Design review of a minibinder against a phage KOW domain protein

The target was a KOW domain-containing protein, or possibly one domain of it, from an unclassified Caudoviricetes phage. Its site was a patch of strands and loops, with exposed hydrophobic side chains beside an acidic edge.

Target sequence: MKSSIRKVPEALTSGDRIIFSQGMGGTGEVVTVKSVTFDDGEIAYIHTNEKPFPILSLIDNTVKLAA

Starting binder, 87 residues: SDQALAEALIPRGFALVDMLMEALEKDPNPKNIPASNFDEVKSISKTLGRLYRHSSEPSRETRRQIKLARFKVKVLLDGAGIELDDD

Here is the predicted structure of the unmutated complex.
């Protein structure tokens, strides 16, 4: 199995390609980070070029970079 | 128990919010989505909010997941043009 690279949201930069999985039945979708914003000290909003809704994450969770 | 209730509702809340966000991505008109789906999301969020504020039983990680779920609900409702204040 190829190793994967993961980043916490604060380490993401514009242009990073990440794998987004949404709900049941979804295969991971590759999206492009536009920006990251933070709220309430624990919540990250990952804004992407492809989707109208931001991806929400806890600040200490990691997201997988697309190979 | 409150931990068990949170553990049951959190994944349902995530799944329902993700489904509704995906639906709005394909068709941004919220009136094409049954009002009962938004009502269920609001109900789950409200119950999780009560657990977050009024119970010490859920673990720290579970309470963080409650917060995440409730923030996702707020994002969904804002995107749907539905009032964010649903106390």
């Amino acid at each position: 199995m190829k190793s994967s690279i993961r980043k916490v949201p604060e380490a993401l930069t514009s242009g990073d390609r990440i794998i987004f999985s949404q709900g049941m039945g979804g295969t991971g979708e590759v999206v492009t980070v536009k920006s990251v914003t933070f709220d309430d000290g624990e919540i990250a909003y990952i804004h992407t070029n492809e989707k109208p809704f931001p991806i929400l994450s806890l600040i200490d969770n990691t997201v997988k970079l697309a190979a | 128990s409150d931990q068990a209730l949170a553990e049951a509702l959190i994944p349902r809340g995530f799944a329902l919010v993700d489904m509704l966000m995906e639906a709005l991505e394909k068709d941004p008109n919220p009136k094409n989505i049954p009002a009962s789906n938004f009502d269920e999301v609001k109900s789950i969020s409200k119950t999780l909010g009560r657990l977050y504020r009024h119970s010490s039983e859920p673990s720290r990680e579970t309470r963080r997941q409650i917060k995440l779920a409730r923030f996702k609900v707020k994002v969904l409702l804002d995107g749907a043009g539905i009032e964010l204040d649903d106390d």

The binder's third helix lay across target Ile43, Tyr45, Leu56 and Leu58 and reached the acidic Asp39, Asp40, Glu42 and Asp60. Its first helix met target loops at Gln22 and Lys51 to Phe53. Every structure here was predicted, and every outcome was computed from those models, not measured. Each mutant was built on and compared with the current lead, initially the starting binder.

Mutant 1. K67R and K72L changed two lysines: Lys67 formed salt bridges with target Asp40 and Glu42 and touched Ile43, while Lys72 rested on target Leu56. Predicted binding was greatly reduced. No reliable complex emerged, so neither swap could be singled out.

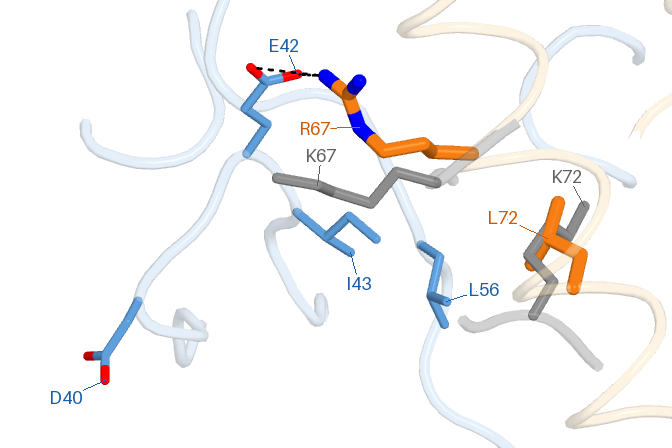
K67R and K72L near target Asp40, Glu42, Ile43 and Leu56, with old side chains gray, new ones orange and target residues blue. Here and below, any dashes link polar atoms that lie close in one sampled model; the text counts only contacts that most of the models share.

Mutant 2. R64I replaced an arginine that paired with target Glu42 and Asp60 and leaned on Leu58, and K72I replaced the lysine on target Leu56. The pair badly underperformed in silico and could not be placed with confidence. Losing positive charge opposite the acidic edge was a plausible cause.

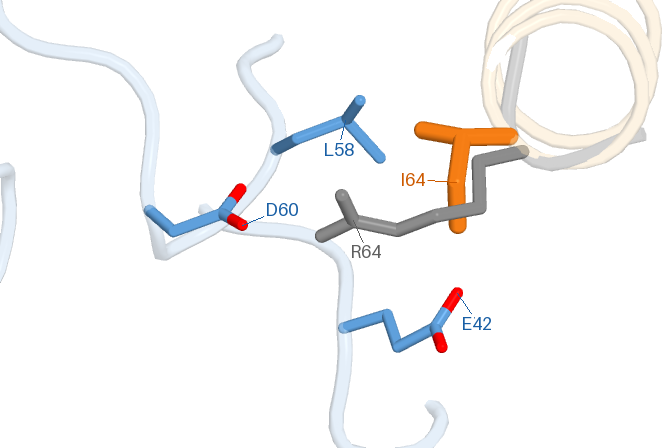
R64I laid onto the earlier pose, with target Glu42, Leu58 and Asp60.

Mutant 3. R64Q and K67L put neutral side chains at the positions paired with target Asp40, Glu42 and Asp60. A large predicted loss followed, with no dependable binding mode. Glutamine can hydrogen-bond, but neither new residue can form a salt bridge, which probably mattered.

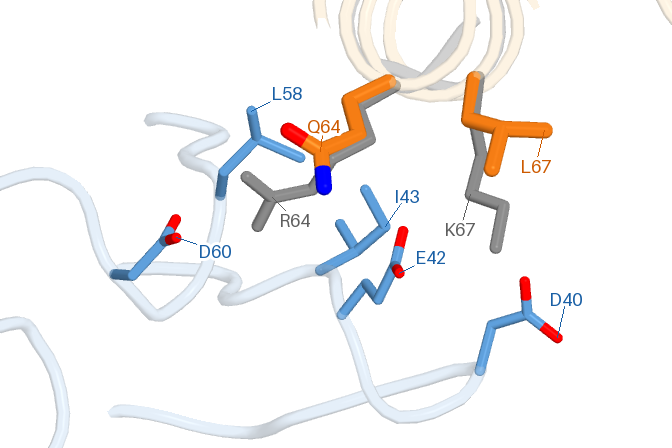
K67L and R64Q laid onto the earlier pose, with target Asp40, Glu42 and Asp60.

Mutant 4. M21K altered the methionine on target Phe53, and F71Y added a hydroxyl to the ring against target Asp39, Asp40 and Ile43. The mutant was far inferior by the score. Its placement was too uncertain for contacts to explain why.

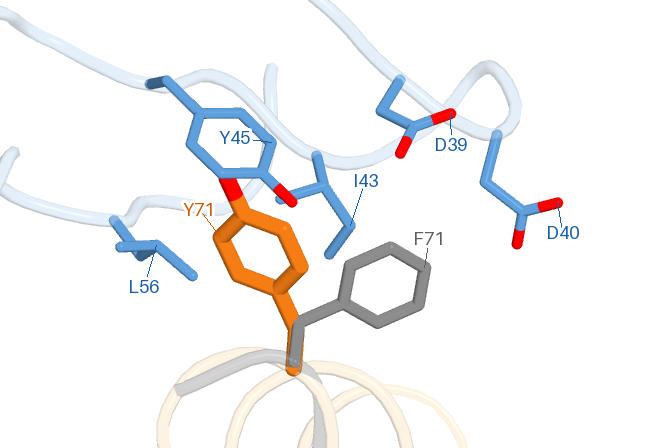
F71Y laid onto the earlier pose, with target Asp39, Asp40, Ile43 and Tyr45.

Mutant 5. D18N changed an aspartate that touched target Gln22 and hydrogen-bonded to the Gly23 backbone, while M21F changed the methionine on target Phe53. Predicted binding was essentially unchanged, and neither swap was kept. Asn18 only grazed target Gln22. Phe21 still met target Phe53, although binder Val75 no longer did.

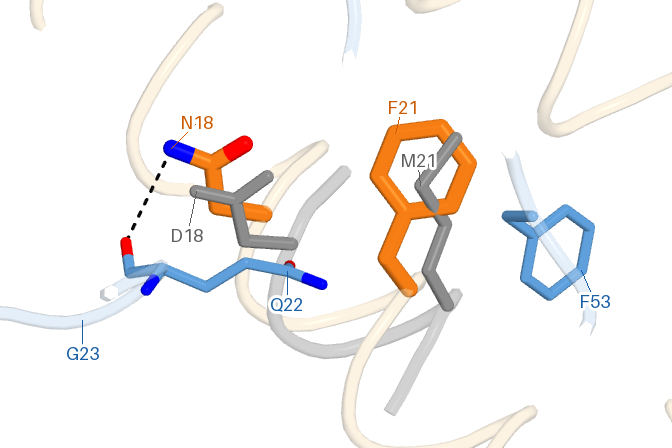
M21F and D18N with target Gln22, Gly23 and Phe53.

Mutant 6. M21E and F71K introduced charges where methionine had met target Phe53 and phenylalanine had met target Asp39, Asp40 and Ile43. The result was about level by the score, so the current lead stayed. Glu21 remained on target Phe53, which binder Val75 left, and Lys71 touched target Ile43 and paired with Asp39. That salt bridge may have offset lost packing.

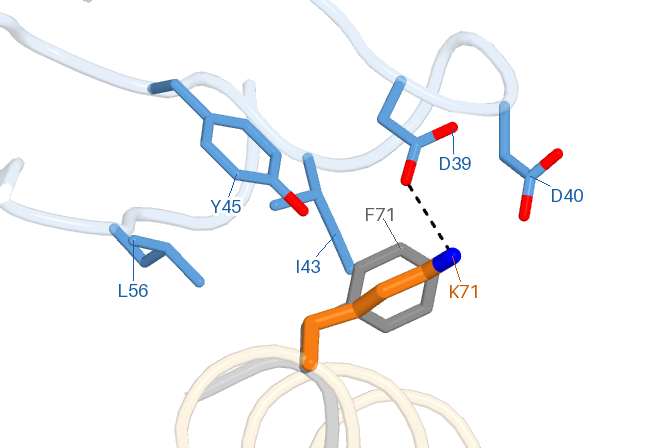
F71K with target Asp39, Asp40 and Ile43.

Mutant 7. R64V, Q65N and F71Y changed the arginine paired with target Glu42 and Asp60, a glutamine brushing target Leu58, and the ring against target Asp39, Asp40 and Ile43. Predicted binding was sharply reduced. No trustworthy complex was modelled, as in earlier mutants that lost Arg64 or carried Tyr71, so either change could have been responsible.

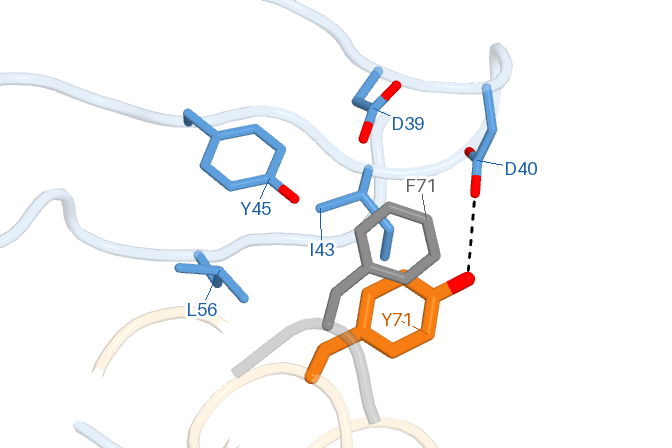
F71Y with target Asp39, Asp40, Ile43 and Tyr45.

Mutant 8. M21L, E22L and K72I placed branched hydrophobic residues where the binder had rested on target Phe53, skimmed Gln22 and lain against Leu56, respectively. The predicted loss was large. Without a settled binding mode, its cause remained unclear.

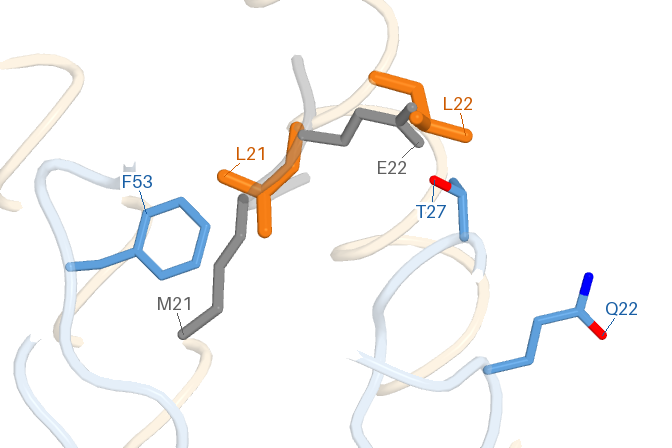
M21L and E22L with target Gln22, Thr27 and Phe53.

Mutant 9. A15I enlarged an alanine with no consistent target contact, and F71H exchanged the ring beside target Asp39, Asp40 and Ile43. Predicted binding was improved, and this became the current lead. His71 kept those contacts and added hydrogen bonds to target Asp40 and Tyr45, while Ile15 just reached target Met24. Binder Glu25 and Arg64 gained packing against target Phe53 and Glu42, respectively, though binder Lys67 lost its salt bridge to Asp40. A polar ring probably suited this partly acidic spot, but F71H was never tested alone.

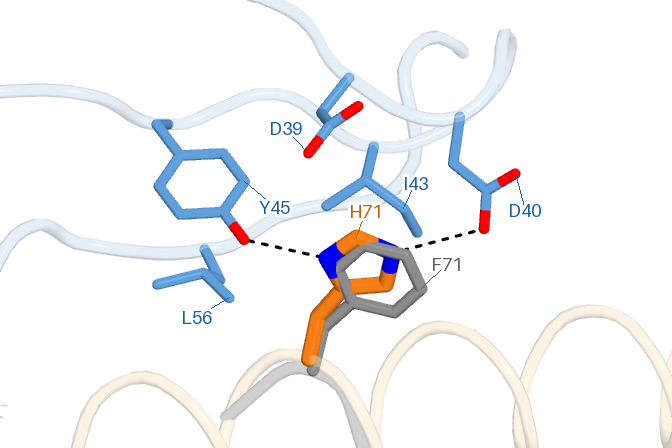
F71H with target Asp39, Asp40, Ile43 and Tyr45.

Mutant 10. P11K and L84H changed residues without steady target contacts, and D18G replaced an aspartate that touched target Gln22 and shared a backbone hydrogen bond with it. The mutant outperformed the current lead in silico and replaced it. Lys11 and His84 made no lasting contact, and Gly18 scarcely reached target Gln22. Binder Lys67 regained its salt bridge to target Asp40, while binder Glu25 left Phe53. Contacts at the swapped positions did not explain the gain, though a less negative binder may have suited the acidic site.

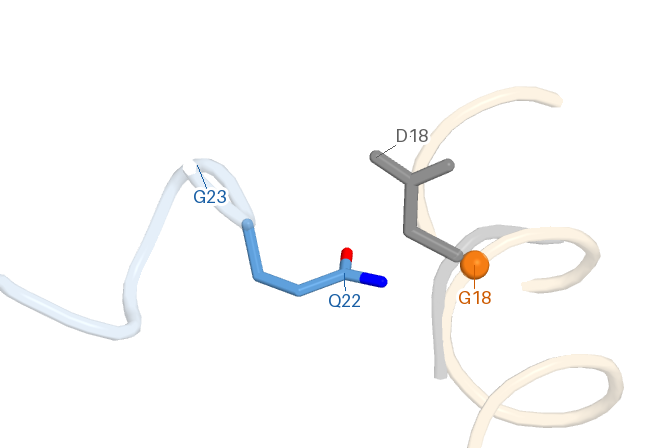
D18G with target Gln22 and Gly23.

Mutant 11. E25D shortened the partner of target Lys51 and Pro52, H71Q replaced the histidine bonded to target Asp40 and Tyr45, and L76A trimmed a leucine grazing target Phe53. This combination was inferior by the score. Asp25 and Ala76 preserved their contacts. Gln71 still bonded to target Tyr45 but left Asp39 and Asp40, and binder Arg64 lost its salt bridge to Glu42, suggesting a poorer fit along the acidic edge.

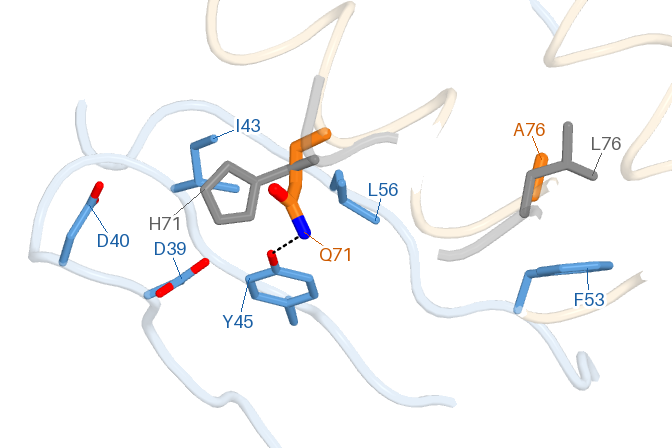
H71Q and L76A with target Asp39, Asp40, Tyr45 and Phe53.

Mutant 12. E61G changed a glutamate brushing target Leu58, K67L the lysine paired with target Asp40 and Glu42, and L68G a leucine seated among target Ile43, Leu56, Ser57 and Leu58. Predicted binding fell steeply, leaving no credible placement. Lost packing, lost charge pairing and the helix-loosening tendency of glycine could each have contributed.

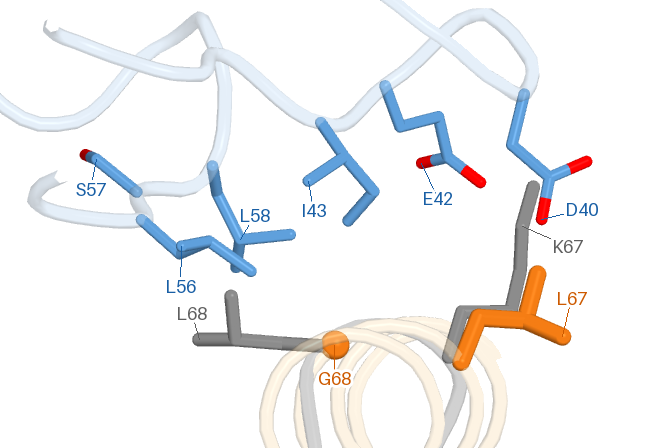
L68G and K67L laid onto the earlier pose, with target Asp40, Glu42, Ile43, Leu56 and Leu58.

Mutant 13. M21E changed the methionine on target Phe53, K67R the lysine on target Asp40 and Glu42, and H71K the histidine bonded to target Asp40 and Tyr45. Together they gave a predicted loss. Glu21 stayed on target Phe53, Arg67 paired only with target Glu42, and Lys71 paired with target Asp39 but lacked histidine's hydrogen bonds. Neither basic residue engaged target Asp40, suggesting that geometry mattered as well as charge.

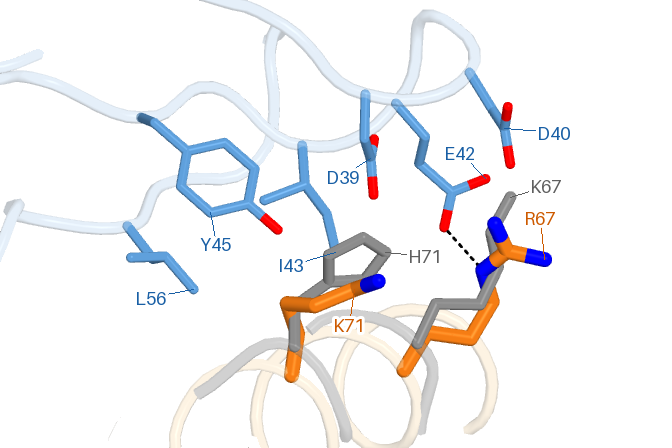
H71K and K67R with target Asp39, Asp40, Glu42 and Tyr45.

Mutant 14. E61M, K72Y and V75F replaced the glutamate near target Leu58, the lysine on target Leu56, and a valine nestled among target Tyr45, Phe53, Pro54 and Leu56. The mutant underperformed in silico by a wide margin. Met61 remained peripheral, and Tyr72 added a hydrogen bond to the target Leu56 backbone. However, Phe75 lost target Leu56, and binder Lys67 lost its bond to the Asp40 backbone. The bulky rings may have unseated the helix.

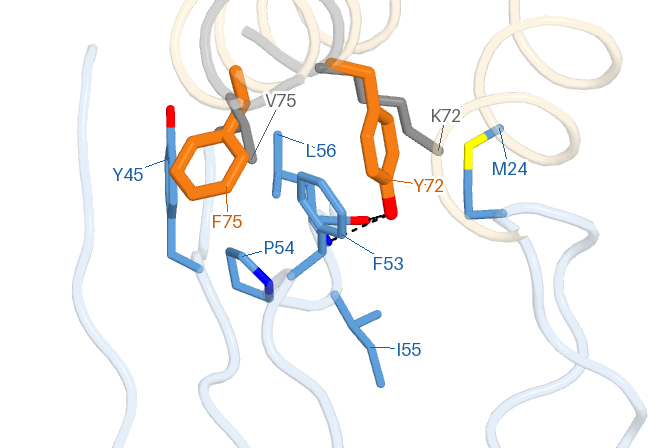
V75F and K72Y with target Tyr45, Phe53, Pro54 and Leu56.

Mutant 15. N29A changed a loop residue with no regular target contact, and K72H changed the lysine on target Leu56. Predicted binding was reduced. His72 still touched target Leu56, and binder Glu25 gained Phe53, but binder Lys67 lost its salt bridge to Asp40. Lysine's charge or flexibility at position 72 may have helped, although an effect of N29A could not be excluded.

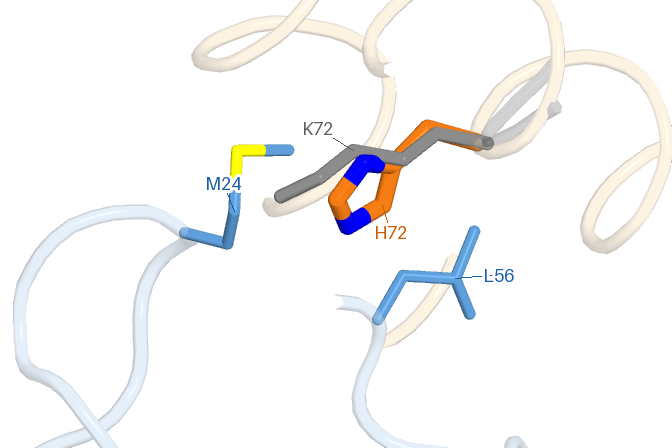
K72H with target Met24 and Leu56.

Mutant 16. E25K reversed the charge facing target Lys51, while R64H and K67Y replaced the partners of target Asp40, Glu42 and Asp60. By the score, the result was greatly inferior, and its docking was uncertain. Disrupted charge pairing on both helices was the likely reason.

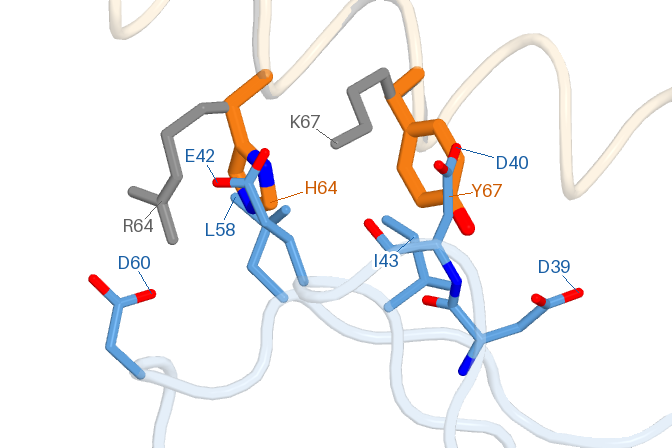
K67Y and R64H laid onto the earlier pose, with target Asp40, Glu42 and Asp60.

Mutant 17. M21K and K72H altered the residues resting on target Phe53 and Leu56. A large predicted loss resulted. Both contacts survived, but binder Arg64 lost target Leu58 and its Glu42 salt bridge, and binder Lys67 lost its bond to the Asp40 backbone. Since mutant 15 shared K72H and fell less, Lys21 may have added a penalty, perhaps through repulsion from target Lys51.

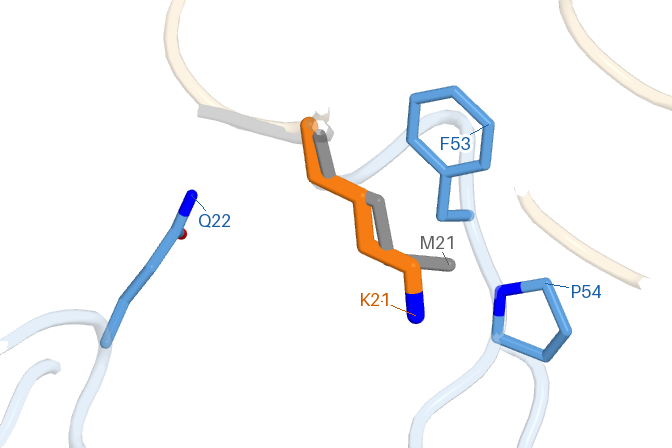
M21K with target Gln22, Phe53 and Pro54.

The best design overall was mutant 10, carrying P11K, A15I, D18G, F71H and L84H. It was superior to the starting binder by the score, and its interface was confidently predicted.

Final sequence: SDQALAEALIKRGFILVGMLMEALEKDPNPKNIPASNFDEVKSISKTLGRLYRHSSEPSRETRRQIKLARHKVKVLLDGAGIEHDDD

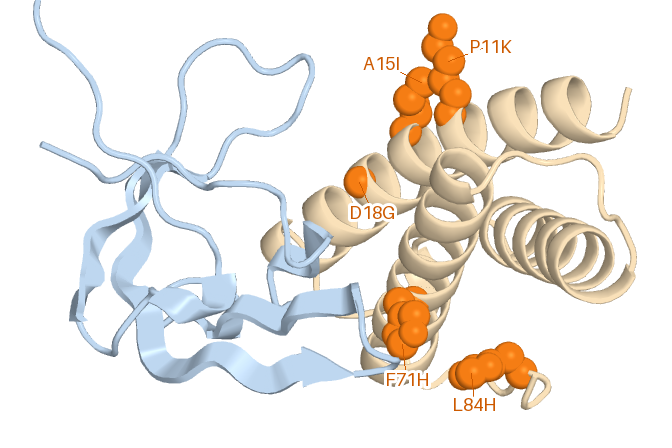
The final complex, with the target pale blue, the binder pale orange and side chains that differ from the start as orange spheres.

The predictions favored a hydrophobic center flanked by complementary charges. Binder Leu68 and Val75 covered the target's Ile43, Tyr45 and Leu56 surface, while binder Met21 and Leu24 covered Phe53. Binder Arg64 and Lys67 paired with the acidic edge, and binder Glu25 with target Lys51. At position 71, the leading designs carried histidine, which combined ring packing with hydrogen bonds to target Asp40 and Tyr45. Position 21 appeared to accept phenylalanine or glutamate, whereas mutants with lysine or leucine there fared poorly.

Every mutant that replaced binder Arg64, Lys67 or Lys72 had reduced predicted binding, even with arginine at 67. The predictions also disfavored combinations containing glycine at 68, tyrosine at 71 or phenylalanine at 75. Because swaps always came in groups, these preferences remained inferences, but they pointed toward keeping the basic residues, aliphatic side chains at 68 and 75, and a compact polar ring at 71.